Nanobody substitutions against lipoate–protein ligase

The target is lipoate–protein ligase from Alcaligenes.

Target sequence: MHAEYKVPGGKLVVIDLDVKDHMIEQARLSGDFFLEPPEALSLINQALQGLSVNSSAEEIAAHVSRALPKDIEMFGLDPQAIGVVVRRALA

Starting nanobody, numbered sequentially: EVQLVESGGGLVQPGRSLTLSCAASGFDFISSNMGWYRQAPGKQRELVAAIIGGDPQYADSVKGRFTISRDNAKNSIYLQMNSLRPEDTALYYCAAKQPRRPEDYYWGQGTQVTVSS

Structure prediction before any mutation:
Amino acid sequence: MHAEYKVPGGKLVVIDLDVKDHMIEQARLSGDFFLEPPEALSLINQALQGLSVNSSAEEIAAHVSRALPKDIEMFGLDPQAIGVVVRRALA
Amino acid sequence: EVQLVESGGGLVQPGRSLTLSCAASGFDFISSNMGWYRQAPGKQRELVAAIIGGDPQYADSVKGRFTISRDNAKNSIYLQMNSLRPEDTALYYCAAKQPRRPEDYYWGQGTQVTVSS
């Protein structure tokens, strides 16, 4: 499953999902963003694993936000954008 | 081979300006997100400025003082640093990431900026 979302302000967020048994099995986030530390990307992808295909964009965003350390820096990305793009891929 | 080569660092007095340059080679520069990071001794690395999807973004600590720019013809980015302060003292790194390879950050060796009275 694949989706793209241009965040307000023009930044592209891309998600690829593998779904099994009505749950996200794997997630691969890409697009126009920088993260500090770069390892935050794998934390995001791991947080998406096991989520129900029926999760709302808001539930997905909240789950990702809880999974990230508070000192993560993100340019071009936020948990809300991740929730939107993942919900689009599941639709 | 991917190379990012920073230059333009130095020792300056507070309130002065410097321009950093980063020359890139060995990858698709035009399609890449480009940025500047910095790290002071004993501190965590931080994002300073980036050009993301063609738009500049800045850390709050440098907004209004620093300007990032990009020259695709020269495969280069620049950081104009105005009104420098002692807390801007750090090793400044150029960084690159391609959107399709989000795990593959490329880093330069860094250029030292020291702001001291």
């Amino acid at each position: 499953m694949h989706a793209e979302y241009k965040v307000p302000g023009g930044k592209l967020v891309v998600i690829d999902l593998d779904v099994k048994d009505h749950m996200i099995e794997q997630a691969r986030l890409s697009g126009d963003f920088f993260l500090e530390p770069p390892e935050a990307l794998s934390l995001i992808n791991q947080a998406l694993q096991g989520l129900s295909v029926n999760s709302s964009a808001e539930e997905i965003a909240a789950h990702v936000s809880r999974a990230l350390p508070k000192d993560i820096e993100m340019f071009g990305l936020d948990p809300q954008a991740i929730g939107v793009v993942v919900r689009r891929a599941l639709a | 081979e991917v190379q990012l080569v920073e230059s333009g660092g130095g020792l300056v007095q507070p309130g002065r300006s410097l321009t950093l340059s980063c020359a890139a080679s060995g990858f698709d520069f035009i399609s890449s997100n480009m940025g500047w990071y910095r790290q002071a001794p004993g501190k965590q690395r931080e994002l300073v400025a980036a050009i993301i999807g063609g738009d500049p973004q800045y850390a709050d600590s440098v907004k209004g003082r620093f300007t990032i720019s990009r020259d695709n013809a020269k495969n280069s980015i620049y950081l104009q640093m105005n009104s420098l302060r002692p807390e801007d003292t750090a090793l400044y790194y150029c960084a690159a990431k391609q959107p399709r390879r989000p795990e593959d950050y490329y880093w330069g060796q860094g250029t030292q900026v020291t702001v001291s009275s």

All structures and effects on binding are computed predictions, not measurements.

1. Binder Asp55, in CDR2, forms a salt bridge with target Lys11. Is Asp55→Lys a substitution I'd regret ordering? Probably: predicted binding is far worse than for the parent, the best design so far. The mutant has no reliable pose, plausibly because the two lysines repel each other.

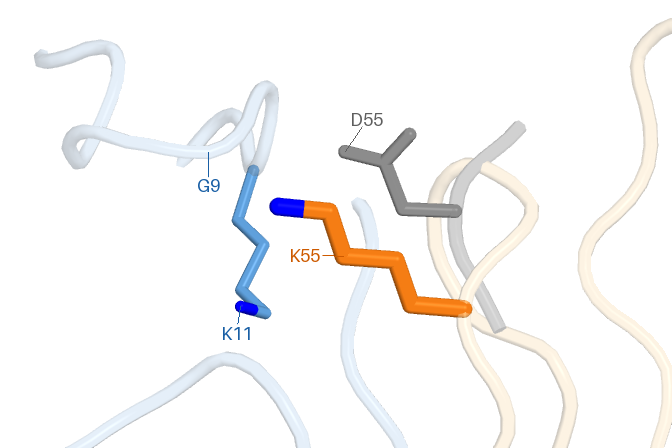
Asp55→Lys, with the old side chain in gray, the new one in orange, and target Gly9 and Lys11 in blue. Dashes in these pictures mark polar contacts in a single prediction; the text goes by what most predictions agree on, which may be fewer bonds.

2. Binder Pro99, in CDR3, rests against target Gly31, and their backbones share a hydrogen bond. Can I order Pro99→Ser without worrying about losing binding? Yes, binding is predicted to hold steady. Serine keeps both contacts and also touches target Asp32, so the proline ring seems dispensable. With no clear gain, the parent keeps Pro99.

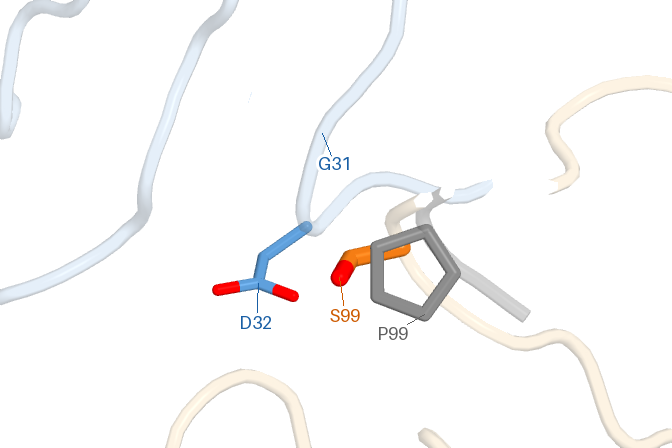
Pro99→Ser beside target Gly31 and Asp32.

3. Is binding lost with Pro99→Asn, at that same contact with target Gly31? Yes, predicted binding declines. No dependable pose emerges, so the cause is uncertain, though asparagine's larger polar group may disturb a backbone pairing that proline and serine both allow.

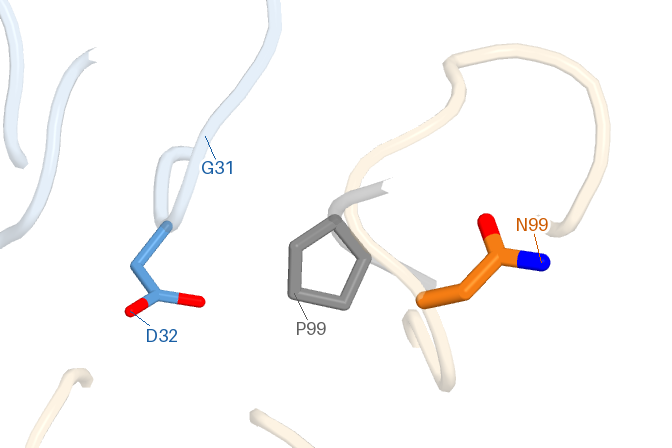
Pro99→Asn beside target Gly31 and Asp32.

4. Binder Ile52, in CDR2, nestles among target Lys11, Asp32, Phe33, Phe34 and Phe75. What does Ile52→Glu do to affinity? It sharply reduces predicted affinity. The mutant cannot be placed with confidence, probably because a negative charge is costly to bury among aromatic rings and beside an aspartate.

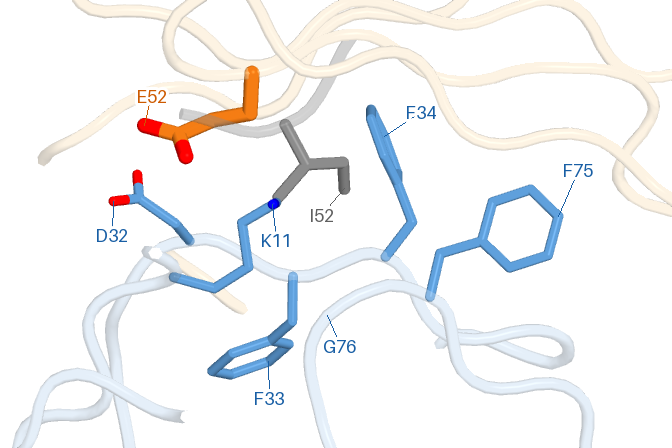
Ile52→Glu, overlaid on the parent's pose, with target Lys11, Asp32, Phe33, Phe34 and Phe75.

5. Binder Gly35, in CDR1, just grazes target Phe34. Is binding gained or reduced with Gly35→Trp? Greatly reduced, the prediction says. There is no trustworthy pose to inspect, but the bulky indole likely takes up room that the target's ring needs.

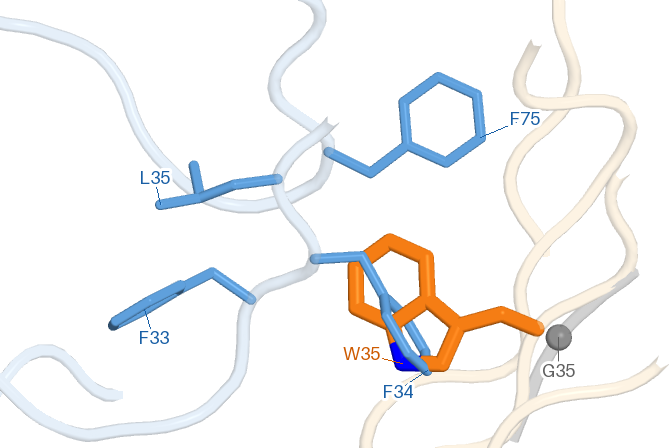
Gly35→Trp, overlaid on the parent's pose, with target Phe33, Phe34, Leu35 and Phe75.

6. Binder Lys97, in CDR3, hydrogen-bonds to the backbone of target Gly31 and Phe33 and lies against Phe33 and Phe34. Would I regret ordering Lys97→Thr? No, predicted binding improves, and this mutant becomes the parent. Threonine keeps only the Phe34 contact, while binder Gln57 now reaches target Lys11 and binder Pro102 reaches target Phe33. Sparing a charged group from burial may be worth more than the lost hydrogen bonds.

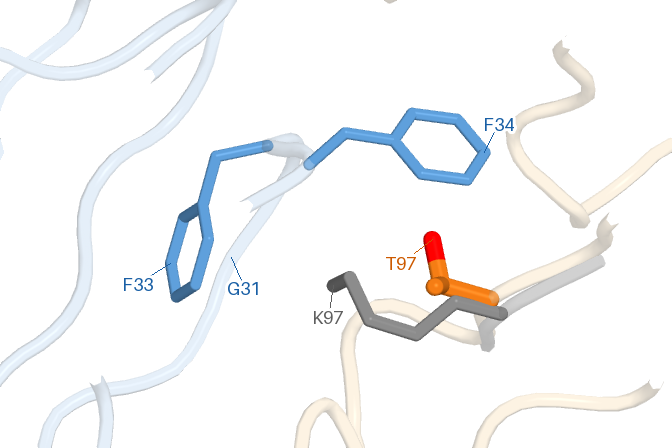
Lys97→Thr with target Gly31, Phe33 and Phe34.

7. Binder Gln57, in CDR2, touches target Lys11 and Phe75. Can I order Gln57→Glu without risking binding? Yes, binding is expected to improve, and the substitution is carried forward. Glutamate gives up the Lys11 contact, stays against Phe75 and hydrogen-bonds to the backbone of target Gly76. Carboxylates are good acceptors for backbone amides, which may explain the gain.

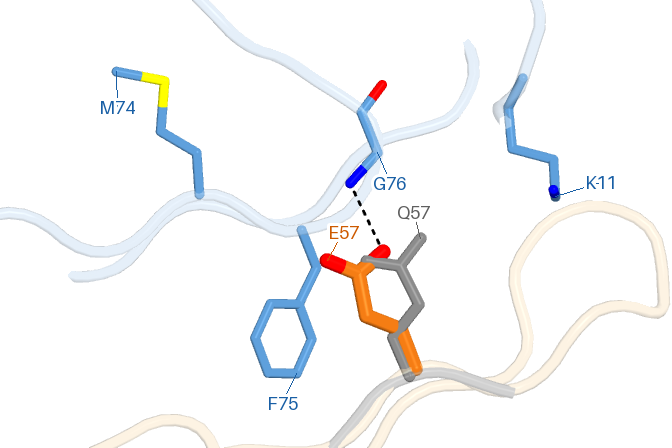
Gln57→Glu with target Lys11, Phe75 and Gly76.

8. Binder Glu57 now holds target Phe75 and the Gly76 backbone. Is binding lost with Glu57→Tyr? Yes, modelled binding falls steeply. Tyrosine touches target Phe75 and Lys11 and hydrogen-bonds to the lysine, but the Gly76 bond is gone. Binder Tyr37 and Arg45 also lose their packing against target Glu36, suggesting that the large ring shifts the nanobody.

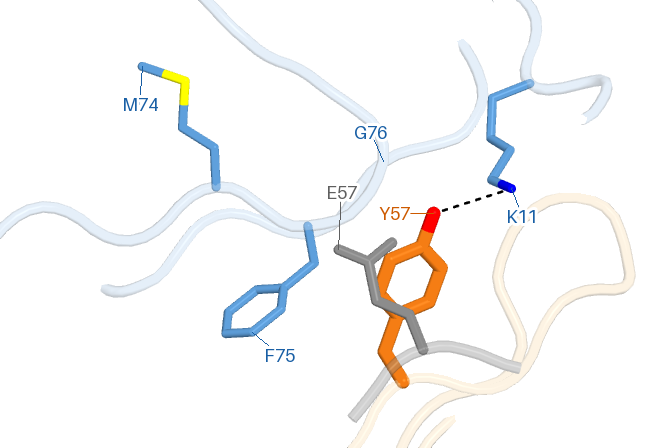
Glu57→Tyr with target Lys11, Phe75 and Gly76.

9. Binder Ala96, in CDR3, makes only glancing contact with target Phe34. What does Ala96→Asn do to affinity? It lowers computed affinity by a wide margin. No reliable pose shows why; perhaps a larger, polar side chain disturbs the base of the loop.

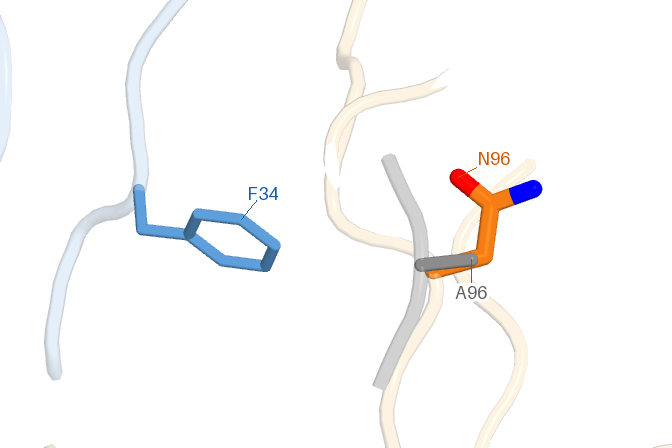
Ala96→Asn, overlaid on the parent's pose, with target Phe34.

10. Binder Asp55 still pairs with target Lys11. Is binding gained or reduced with Asp55→Glu? Neither: it is predicted to stay about the same, so Asp55 remains. Glutamate trades the salt bridge for contact with target Gly9. Elsewhere, binder Glu103 forms a salt bridge with target Arg28, and binder Ala50 leaves target Phe75. These changes may roughly cancel.

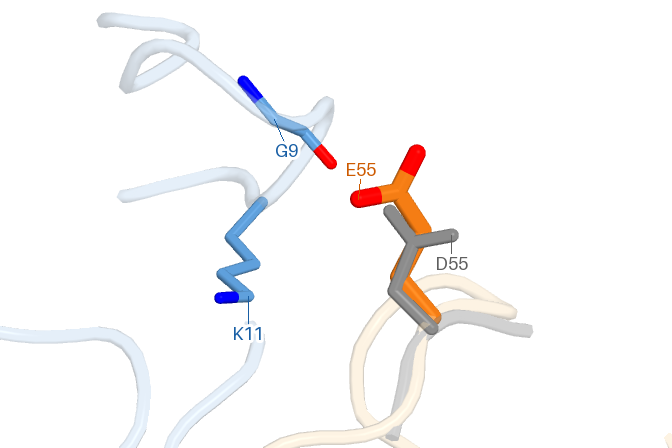
Asp55→Glu near target Gly9 and Lys11.

11. Binder Gly53, in CDR2, has no consistent contact with the target. Is Gly53→Tyr something I'd regret ordering? Not really: predicted binding is essentially unchanged, and the parent stands. Tyrosine lies against target Gly10 and Lys11, but binder Ile52 loses touch with target Phe33, which may offset the added packing.

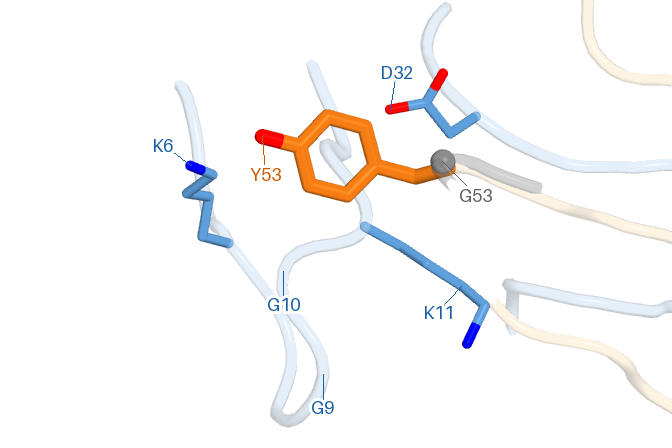
Gly53→Tyr near target Gly9, Gly10, Lys11 and Asp32.

12. Binder Ile52 sits against target Lys11, Asp32, Phe33, Phe34 and Phe75. Can I order Ile52→Arg without worrying about binding? No, binding is expected to drop. Arginine forms a salt bridge with Asp32 but abandons the other contacts, and binder Asn33 loses its hydrogen bond to that aspartate. The charge pair apparently cannot replace hydrophobic packing.

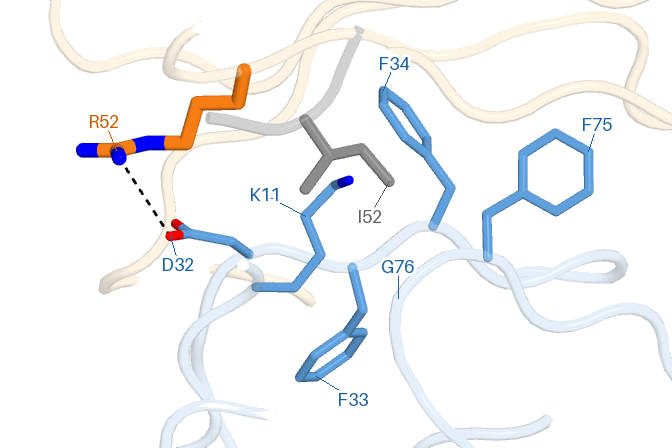
Ile52→Arg among target Lys11, Asp32, Phe33, Phe34 and Phe75.

13. Binder Ala59, in CDR2, only brushes target Phe75. Is binding lost with Ala59→Phe? Yes, computed binding declines. The new ring meets target Glu73 instead of Phe75, and may shield that carboxylate from water without offering it a polar partner.

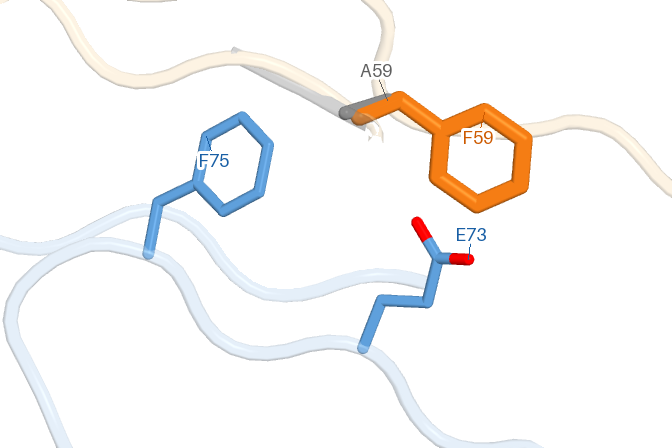
Ala59→Phe near target Glu73 and Phe75.

14. Binder Glu103, in CDR3, scarcely reaches target Leu41. What does Glu103→Val do to affinity? It reduces predicted affinity. Valine's contact is just as faint, so this alone explains little. Binder Arg100 gains a salt bridge with target Glu4, but binder Pro102 and Leu47 lose packing against target Leu41 and Glu73, respectively. An indirect effect through loop shape is possible.

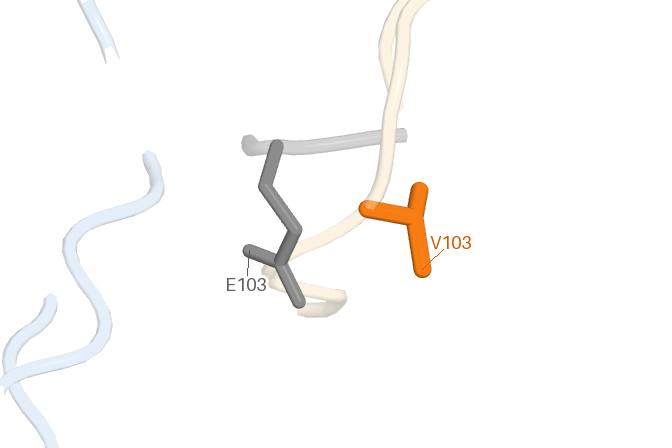
Glu103→Val, with the parent overlaid on the mutant's pose and no target residue near enough to draw.

15. Binder Gly53 still lacks a steady partner on the target. Is binding gained or reduced with Gly53→Ala? Gained, by prediction, and this mutant becomes the parent. The methyl group touches target Lys11 and Asp32, although binder Asn33 no longer packs against the latter. Alanine seems to fill a small gap without costing binder Ile52 a contact, as tyrosine does.

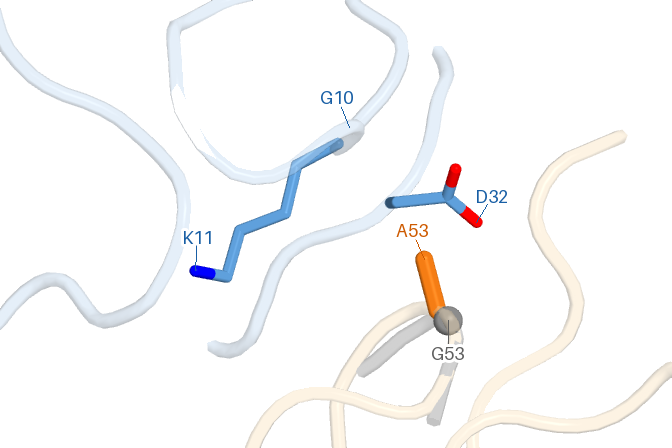
Gly53→Ala near target Gly10, Lys11 and Asp32.

16. Binder Tyr105, in CDR3, lies against target Phe34 and Pro38 and hydrogen-bonds to the backbone of target Leu35. Would I regret ordering Tyr105→Arg? Probably, since predicted binding gets far worse. Arginine keeps those contacts and adds a salt bridge with target Glu36, while binder Asn33 and Pro99 gain packing against target Asp32. However, binder Tyr37 loses its own bond to the Leu35 backbone. That loss and the burial of a charge may contribute, but the contacts do not fully explain so large a drop.

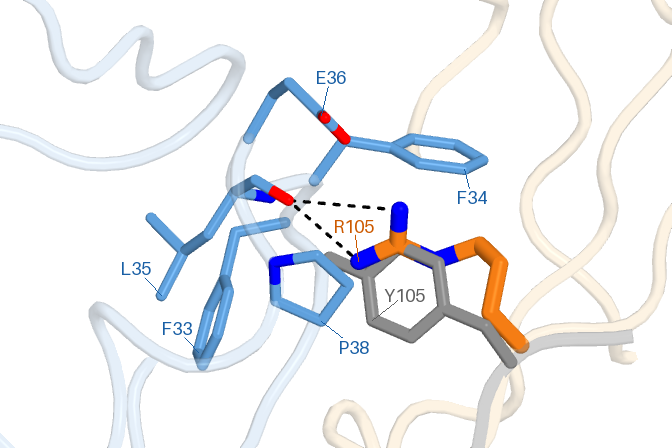
Tyr105→Arg with target Phe34, Leu35, Glu36 and Pro38.

17. Binder Ile52 retains its contacts with target Lys11, Asp32, Phe33, Phe34 and Phe75. Can I order Ile52→Tyr without losing binding? Yes, binding is predicted to hold steady, and the parent keeps Ile52. Tyrosine preserves all but the Phe75 contact. Binder Ala53 loses its packing and Asp55 its salt bridge with target Lys11, while Asp55 gains target Gly9 and binder Asn33 adds contacts with target Gly31 and Asp32. An uncharged ring seems able to stand in for isoleucine where charged side chains cannot.

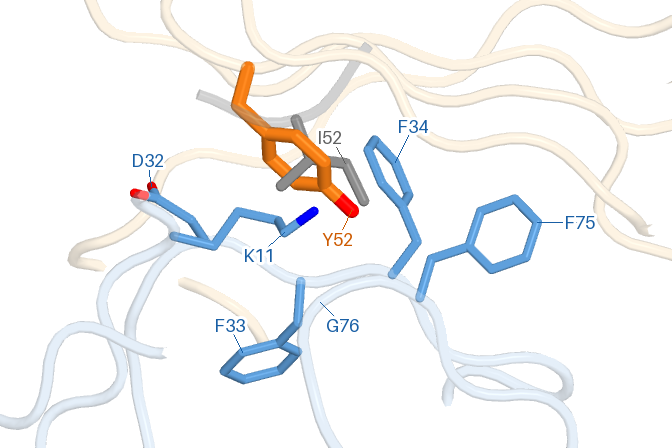
Ile52→Tyr among target Lys11, Asp32, Phe33, Phe34 and Phe75.

The best design overall is mutant 15, which carries Gly53→Ala, Gln57→Glu and Lys97→Thr. Its interface is modelled with confidence, and it is predicted to bind far better than the starting nanobody.

Final sequence: EVQLVESGGGLVQPGRSLTLSCAASGFDFISSNMGWYRQAPGKQRELVAAIIAGDPEYADSVKGRFTISRDNAKNSIYLQMNSLRPEDTALYYCAATQPRRPEDYYWGQGTQVTVSS

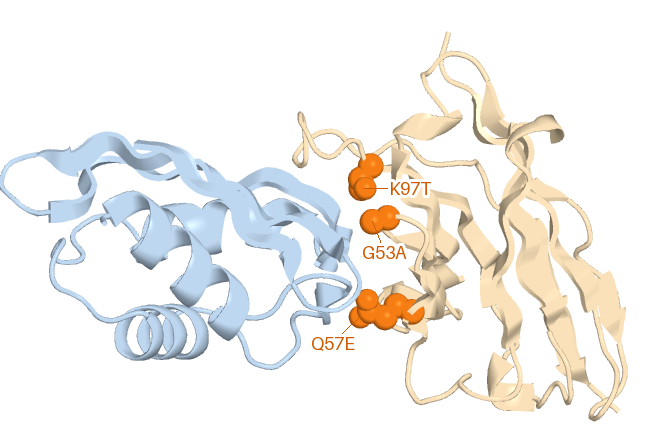
The final complex, with the target in pale blue, the binder in pale orange and the side chains that differ from the start as orange spheres.

The predictions favor a binder that covers target Phe34 and Phe75 with uncharged side chains and hydrogen-bonds to the nearby backbone. Binder Tyr37, Leu47, Ile52 and Tyr105 supply much of that cover. Around them, binder Asn33 bonds to target Asp32, binder Arg45 pairs with target Glu36, and binder Pro102 adds packing, although positions 33, 37, 45, 47 and 102 are not varied here.

On the binder, the preferred side chains are isoleucine or tyrosine at 52, a small alanine at 53, an acid at 55, a backbone-bonding glutamate at 57 and a compact threonine at 97. Proline or serine suits 99, and glutamate is favored over valine at 103. The predictions argue against charge at 52, lysine at 55 or 97, arginine at 105, asparagine at 96 or 99, and large rings at 35, 57 or 59. An added salt bridge is not enough to raise predicted affinity when existing packing or backbone hydrogen bonds are lost along with it.